Nanobody design against a Methanobacterium adaptin-like protein

The target is the clathrin/coatomer adaptor adaptin-like N-terminal domain-containing protein from Methanobacterium.

Target sequence: METYSSTPIDQMKLDKDLNGLVKVLQQSDEFLKKEAVRAMGQVGTPACIKYLEKALKDEYPSVRAVALQSIGTLGSHDENTIPEDRIKENIVNLLHDKNWTVRYAAVESLSLLYGEESLDDITPFLLDENPHVKEAVFQAMDNFRKEK

Starting nanobody, numbered sequentially: EVQLLESGGGLVQPGGSLRLSCAASGRTSNILFMGWFRQAPGKGREFVATILVEDDPTYYGDSVKGRFTISRDNSKNTAYLQMNSLRAEDTAVYYCAALAAESRRRNLPDSTNYWGQGTQVTVSS

Modelled complex:
């Protein structure tokens, strides 16, 4: 028998139950918070944005990283306009996070949201200490340049 | 296996100009990017500018856009930073940096960071 703690979250996602997801996000459990934040990105409505922004400041790096990924996904939909100034500033700050998985997610989120305009922000992280962060930056630059 | 040597720092008045040079030596054929970072007393390292070796596209930190220009002389393996309209907040040690990679994989290269020893720029009246 497989009973996963995130099964109710999968149903909340299918039902677009943002209130349920918010209740899960208020829990202390890192795994449940992470899965609720992921589900908010997949629900894809503008109402999720304020909770995802709050999750960018979560105590757990894994929750911050998934929040970055979810913002990138949500903001890529035509009808979802993310406030550019505030969100961009928050994501750029996370390029300096002490946890490399957060920096990696910040690079990916910026490149997804802003395209080539992100290059001024992410290019310095070609010199990041972590090889995965370097790879993410290199891949974004390579993708943008091969359209020449 | 790459060595970076900065030059051109010094004392300058506000509104003045300086040009920094960074000469690369050693296995320079593997350099993908050259750039400049700076560190003011009591502050962390700040991105200034980078230039790609291929086709020379350039990228700048917000604090220097419009005032600083990075360029490269491929025949000399040298990057230059032209700094105009200098301000007191530009006072820092400026470090040249380079990223060198091996060409085993086109989209996932191994890479090594190289740093110069730094050159002092002081903007003071």
């Amino acid at each position: 028998m497989e009973t996963y703690s995130s099964t109710p979250i999968d149903q909340m996602k299918l039902d677009k139950d943002l209130n349920g997801l918010v209740k899960v996000l208020q829990q202390s459990d890192e795994f449940l918070k992470k899965e609720a934040v992921r589900a908010m990105g997949q629900v894809g409505t503008p109402a999720c944005i304020k909770y995802l922004e709050k999750a960018l400041k979560d105590e757990y790096p894994s929750v911050r990283a998934v929040a970055l990924q979810s913002i990138g996904t949500l903001g890529s939909h035509d009808e979802n306009t993310i406030p550019e100034d505030r969100i961009k500033e928050n994501i750029v700050n996370l390029l300096h996070d002490k946890n490399w998985t957060v920096r990696y997610a910040a690079v990916e989120s910026l490149s997804l949201l802003y395209g080539e305009e992100s290059l001024d922000d992410i290019t310095p992280f070609l010199l990041d200490e972590n090889p995965h962060v370097k790879e993410a930056v290199f891949q974004a630059m390579d993708n943008f340049r091969k359209e020449k | 296996e790459v060595q970076l040597l900065e030059s051109g720092g010094g004392l300058v008045q506000p509104g003045g100009s300086l040009r920094l040079s960074c000469a690369a030596s050693g296995r320079t054929s593997n350099i993908l990017f050259m750039g400049w970072f700076r560190q003011a007393p009591g502050k962390g390292r700040e991105f200034v500018a980078t230039i790609l070796v291929e086709d020379d596209p350039t990228y700048y930190g917000d604090s220097v856009k419009g005032r600083f220009t990075i360029s490269r002389d491929n025949s000399k393996n040298t990057a230059y930073l032209q700094m105009n309209s200098l301000r007191a907040e530009d006072t820092a040690v400026y470090y040249c940096a380079a990223l060198a990679a091996e060409s085993r994989r086109r989209n996932l290269p191994d890479s090594t960071n190289y740093w110069g020893q730094g050159t002092q720029v002081t903007v003071s009246s």

All structures and outcomes here are computed predictions, untested by experiment.

1. Changing F to S at position 33 and Y to S at position 59 is expected to hurt greatly. In the starting binder, F33 in CDR1 rests against target L126, while Y59 in CDR2 covers target L119, D120, T123 and M141. The variant cannot be placed reliably, perhaps because two small serines leave these surfaces uncovered.

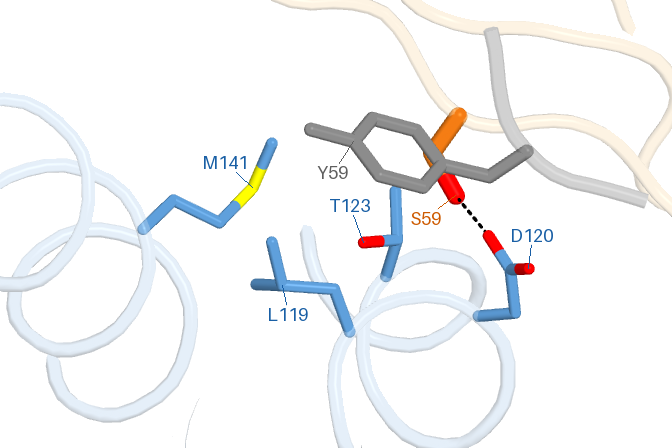
Y to S at position 59, with the old side chain gray, the new one orange, and target L119, D120, T123 and M141 blue. Here and below, any dashes link polar atoms that lie close in one sampled model; the text counts only contacts that most of the models share.

2. L to F at position 32, with N to F at position 107 in CDR3, is expected to help. The old residues only graze target F138 and Q139, respectively, and neither phenylalanine makes a lasting contact, so the contacts do not explain the gain. This variant becomes the current lead.

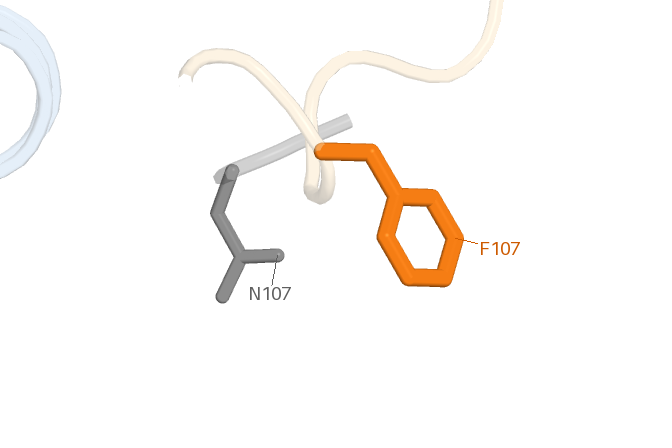
N to F at position 107, with the old binder overlaid on the new pose and no target residue close enough to draw.

3. Y to Q at position 59 and N to D at position 113 are expected to hurt badly. In the current lead, N113 in CDR3 lies against target L127 and hydrogen-bonds to its backbone and to target K134. Aspartate's side chain cannot donate a hydrogen bond, and glutamine lacks tyrosine's ring. Either loss might explain why no dependable pose emerges.

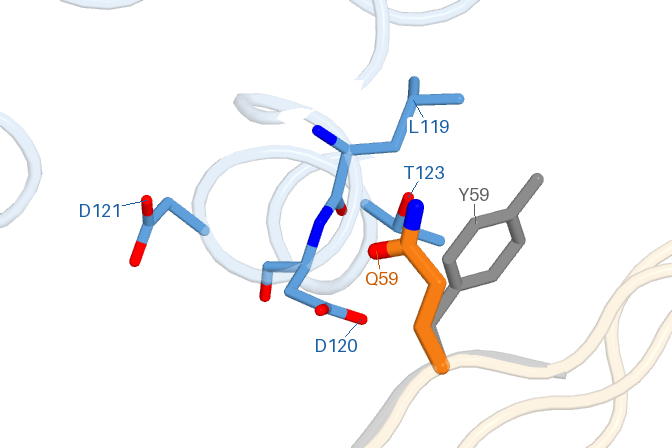
Y to Q at position 59, overlaid on the earlier pose beside target L119, D120, D121 and T123.

4. Changing L to T at position 52 and T to N at position 112 is expected to hurt. Binder L52 in CDR2 packs against target M141, which the shorter threonine hardly reaches, and position 112 loses its faint contact with target K134. Binder R106 gains a contact with target F138, apparently too little to compensate.

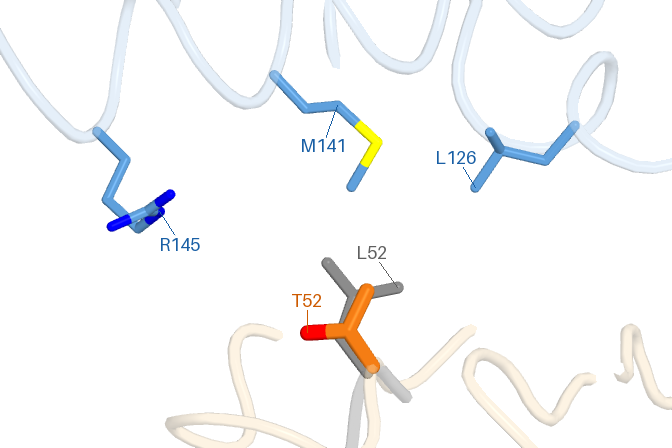
L to T at position 52, near target L126, M141 and R145.

5. A to F at position 97, with S to T at position 111, is expected to hurt severely. In CDR3, A97 just brushes target L127, and S111 makes two hydrogen bonds to target K134. The variant has no reliable pose. A bulky ring may not fit at 97, although threonine's branching could also interfere.

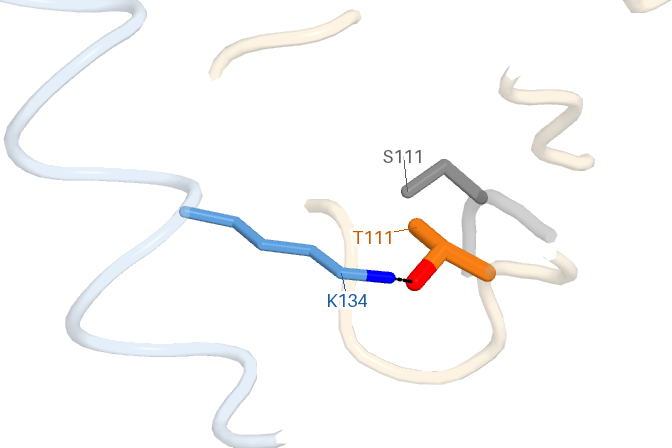
S to T at position 111, beside target K134.

6. F to L at position 32 and Y to L at position 59 are expected to hurt greatly, leaving the binder's placement uncertain. The first change restores the starting residue where the current lead has no stable contact. Suspicion therefore falls on the second: leucine, though hydrophobic, may not replace a flat ring over target L119, D120 and T123.

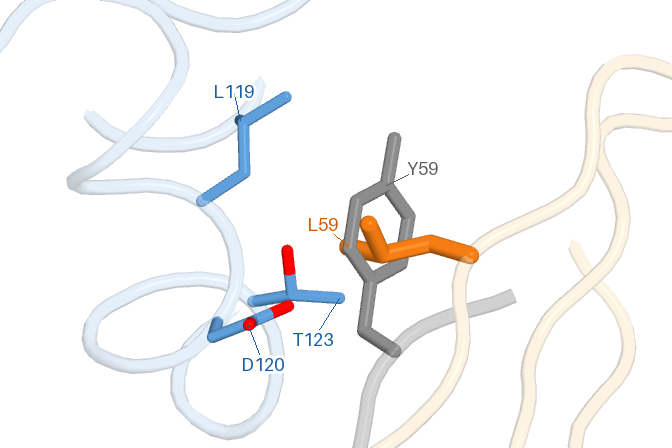
Y to L at position 59, with target L119, D120 and T123.

7. The variant with Y to K at position 59 and S to A at position 111 is expected to hurt binding badly. Lysine could in principle pair with target D120, but it gives up the ring, while alanine removes the hydroxyl that bonds to target K134. No convincing pose results, and the two effects cannot be separated.

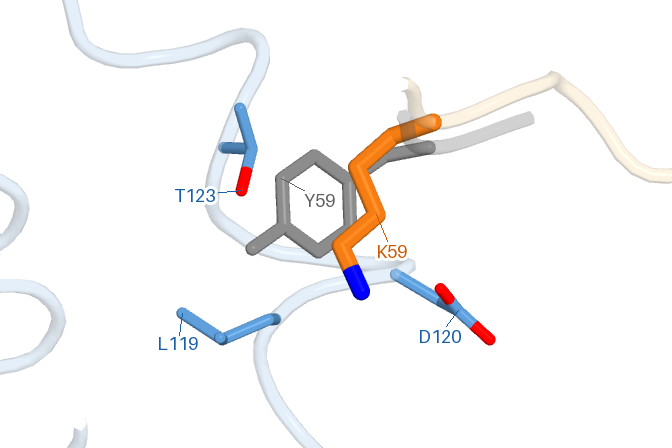
Y to K at position 59, with target L119, D120 and T123.

8. Y to N at position 59, together with N to Q at position 113, is expected to hurt greatly. Glutamine keeps the amide, but its extra carbon may misalign the bonds to target L127 and K134. With the ring at 59 also gone, the variant has no trustworthy pose.

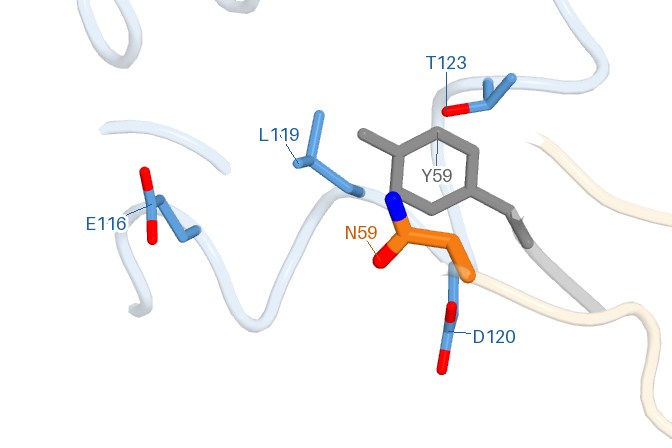
Y to N at position 59, near target E116, L119, D120 and T123.

9. Pairing Y to N at position 59 with L to Q at position 99 is also expected to hurt severely. Binder L99 in CDR3 sits against target L126 and L127, a nonpolar surface that offers an amide little. Two packing residues are replaced at once, and the pose becomes uncertain.

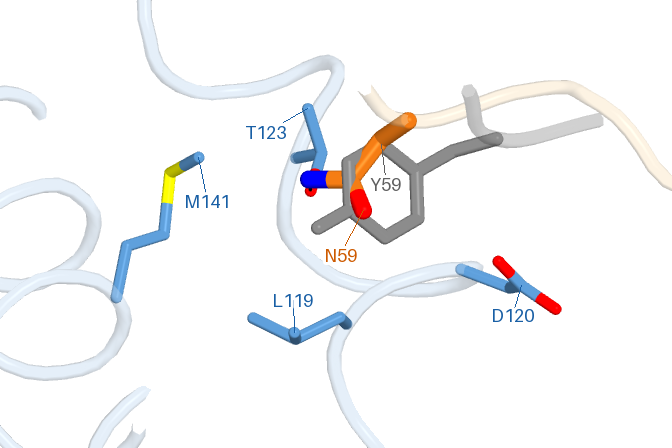
Y to N at position 59, with target L119, D120, T123 and M141.

10. F to Q at position 33 and S to Y at position 111 are expected to hurt badly. In the current lead, F33 touches both target L126 and L127. A polar group beside these leucines, or a large ring near target K134, could account for the lack of a reliable pose.

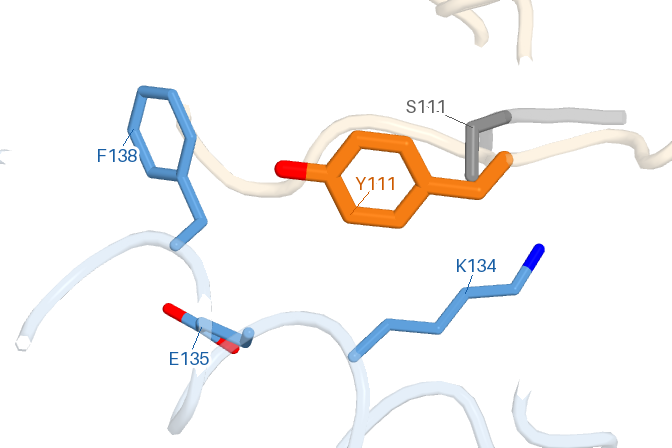
S to Y at position 111, overlaid on the earlier pose beside target K134, E135 and F138.

11. Changing F to S at position 33 and Y to Q at position 59 is expected to hurt greatly. As in the first variant, polar residues replace the rings over target L126 and L119, and no dependable placement is found. Glutamine's greater length at 59 brings no rescue.

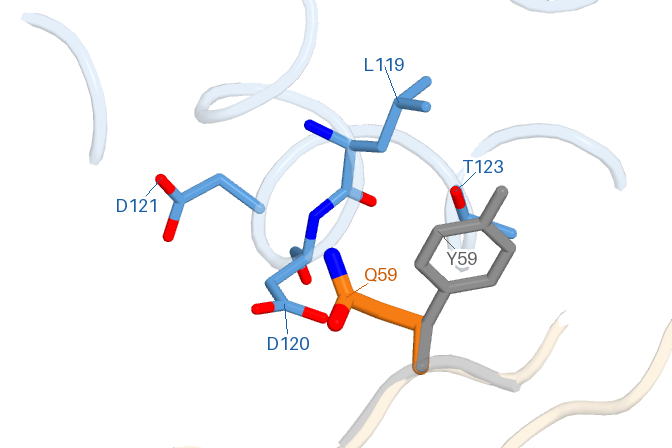
Y to Q at position 59, overlaid on the earlier pose beside target L119, D120, D121 and T123.

12. Y to N at position 59, with N to W at position 113, is expected to hurt severely. Tryptophan offers more surface to target L127 but cannot copy asparagine's hydrogen bonding. The pose is again uncertain, though the change at 59 prevents a verdict on tryptophan alone.

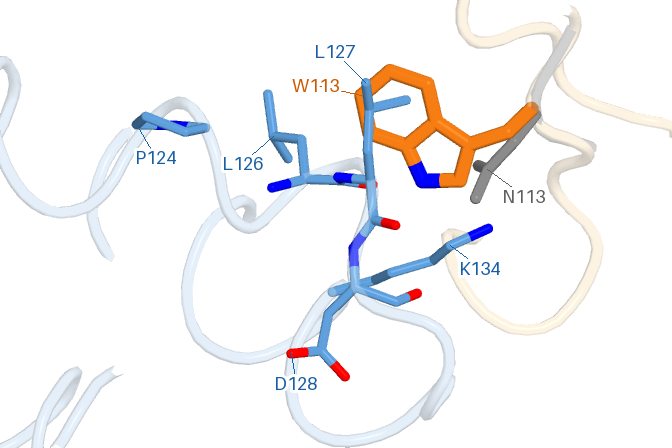
N to W at position 113, overlaid on the earlier pose beside target P124, L126, L127, D128 and K134.

13. R to N at position 105 and N to D at position 113 are expected to hurt greatly. Removing binder R105 in CDR3 should ease repulsion from target R145, yet no reliable pose remains. With Y59 intact, this points toward position 113, where aspartate probably cannot keep the bond to the target's L127 backbone.

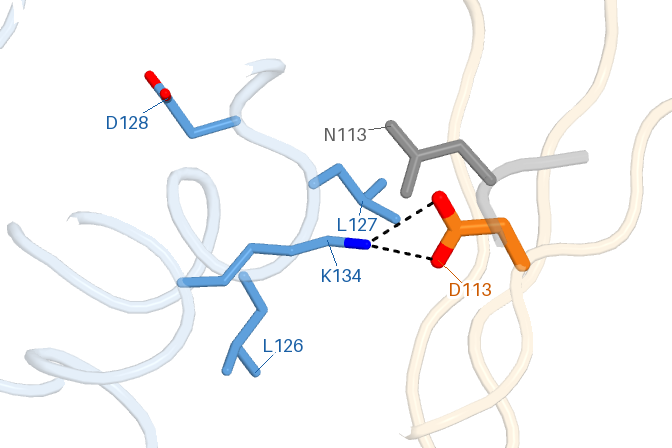
N to D at position 113, near target L126, L127, D128 and K134.

14. F to L at position 33, with T to I at position 50 in CDR2, is expected to help. Leucine keeps the packing against target L126 and L127, so a ring is not required here. Isoleucine lightly touches target P124 as well as T123, which threonine already grazed. Binder Y59 regains contact with target M141, while binder W115 loses target L127. The pair may improve the nonpolar fit, and both changes enter the current lead.

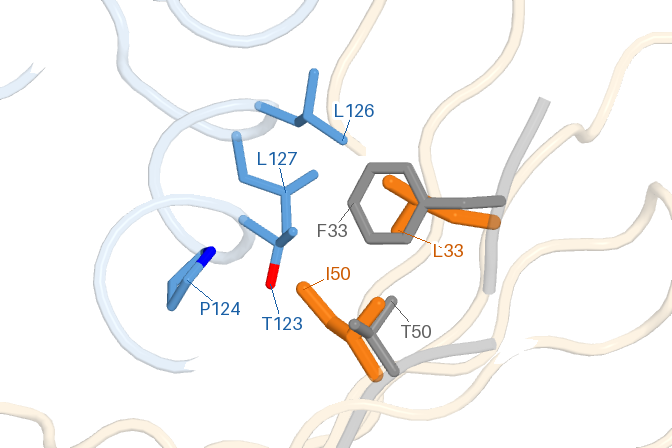
F to L at position 33 and T to I at position 50, with target T123, P124, L126 and L127.

15. L to I at position 108 and S to M at position 111, both in CDR3, are expected to help. Binder L108 has no persistent contact in the current lead, whereas I108 packs against target K134, E135 and F138. M111 trades serine's hydrogen bonds to target K134 for contact with F138. Those bonds thus appear dispensable when nonpolar packing replaces them. Both changes are kept.

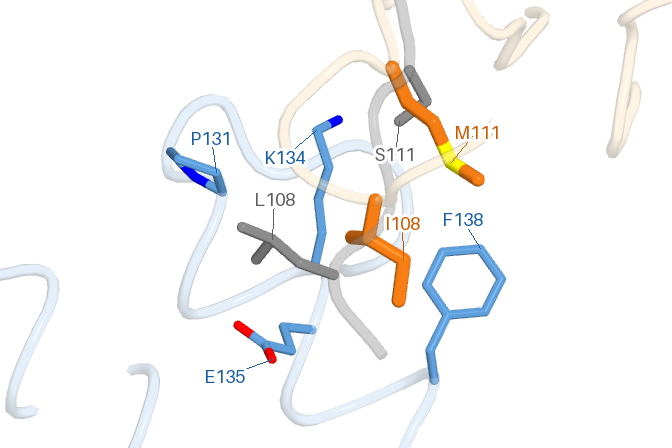
L to I at position 108 and S to M at position 111, with target P131, K134, E135 and F138.

16. A to L at position 100 and R to P at position 104 are expected to make little difference. Neither CDR3 position holds a contact with the target before or after, which may explain the tolerance. The current lead stays.

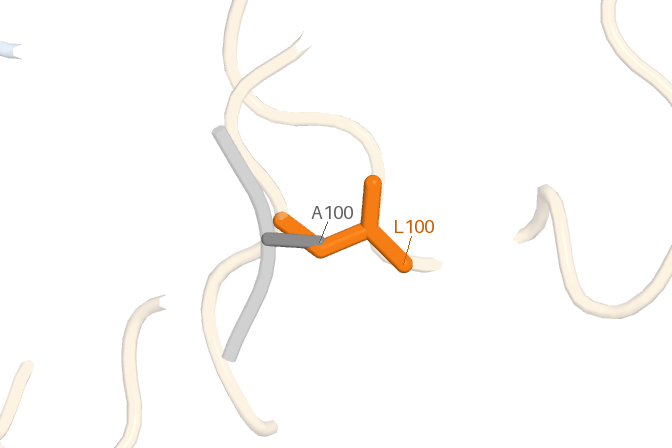
A to L at position 100, with no target residue close enough to draw.

17. L to P at position 52, with Y to F at position 59, is expected to hurt. F59 still packs against target L119 and T123, but both positions lose target M141. Binder framework residues Y60 and K65 lose, respectively, a backbone hydrogen bond and packing with target D120, despite a new salt bridge between binder D56 and target R145. Proline may distort CDR2, or the missing hydroxyl may matter. Neither change is kept.

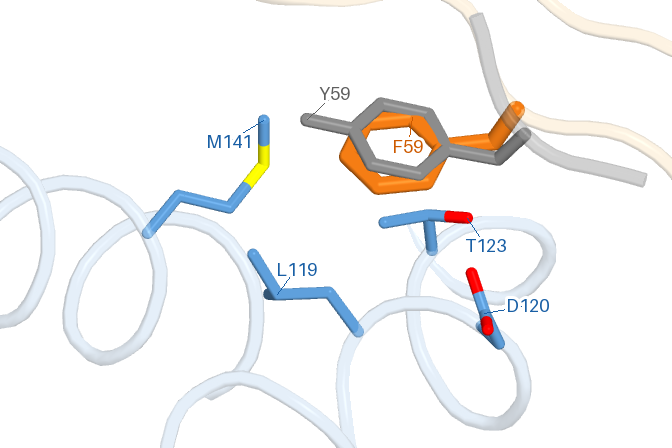
Y to F at position 59, with target L119, D120, T123 and M141.

The best design is variant 15, carrying F32, L33, I50, F107, I108 and M111. It is predicted to bind far better than the start, with moderate confidence in its interface.

Final sequence: EVQLLESGGGLVQPGGSLRLSCAASGRTSNIFLMGWFRQAPGKGREFVAIILVEDDPTYYGDSVKGRFTISRDNSKNTAYLQMNSLRAEDTAVYYCAALAAESRRRFIPDMTNYWGQGTQVTVSS

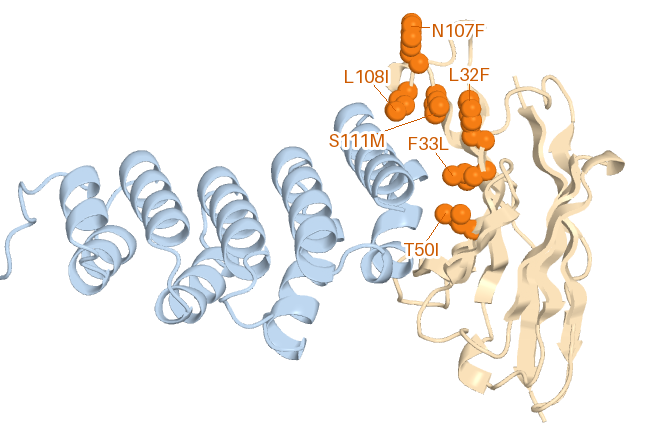
The final complex, with the target pale blue, the binder pale orange and the changed side chains as orange spheres.

The predictions favor nonpolar coverage of this largely helical site. Target P124, L126 and L127 are covered by binder L33 and L99 and framework F37 and F47, with I50 at the edge. Target F138 takes flexible or branched hydrophobic side chains, namely binder L99, I108 and M111. Target L119, T123 and M141 suit tyrosine at binder position 59, with L52 also covering M141. The favored polar anchors are binder N113, bonding to target L127 and K134, and binder Y60 and K65, holding target D120.

The predictions discourage polar residues at binder positions 33 and 99, threonine or proline at 52, replacing N113, and above all removing the ring at 59, since every variant lacking it loses a reliable pose. All changes come in pairs, so these single-position preferences remain inferences.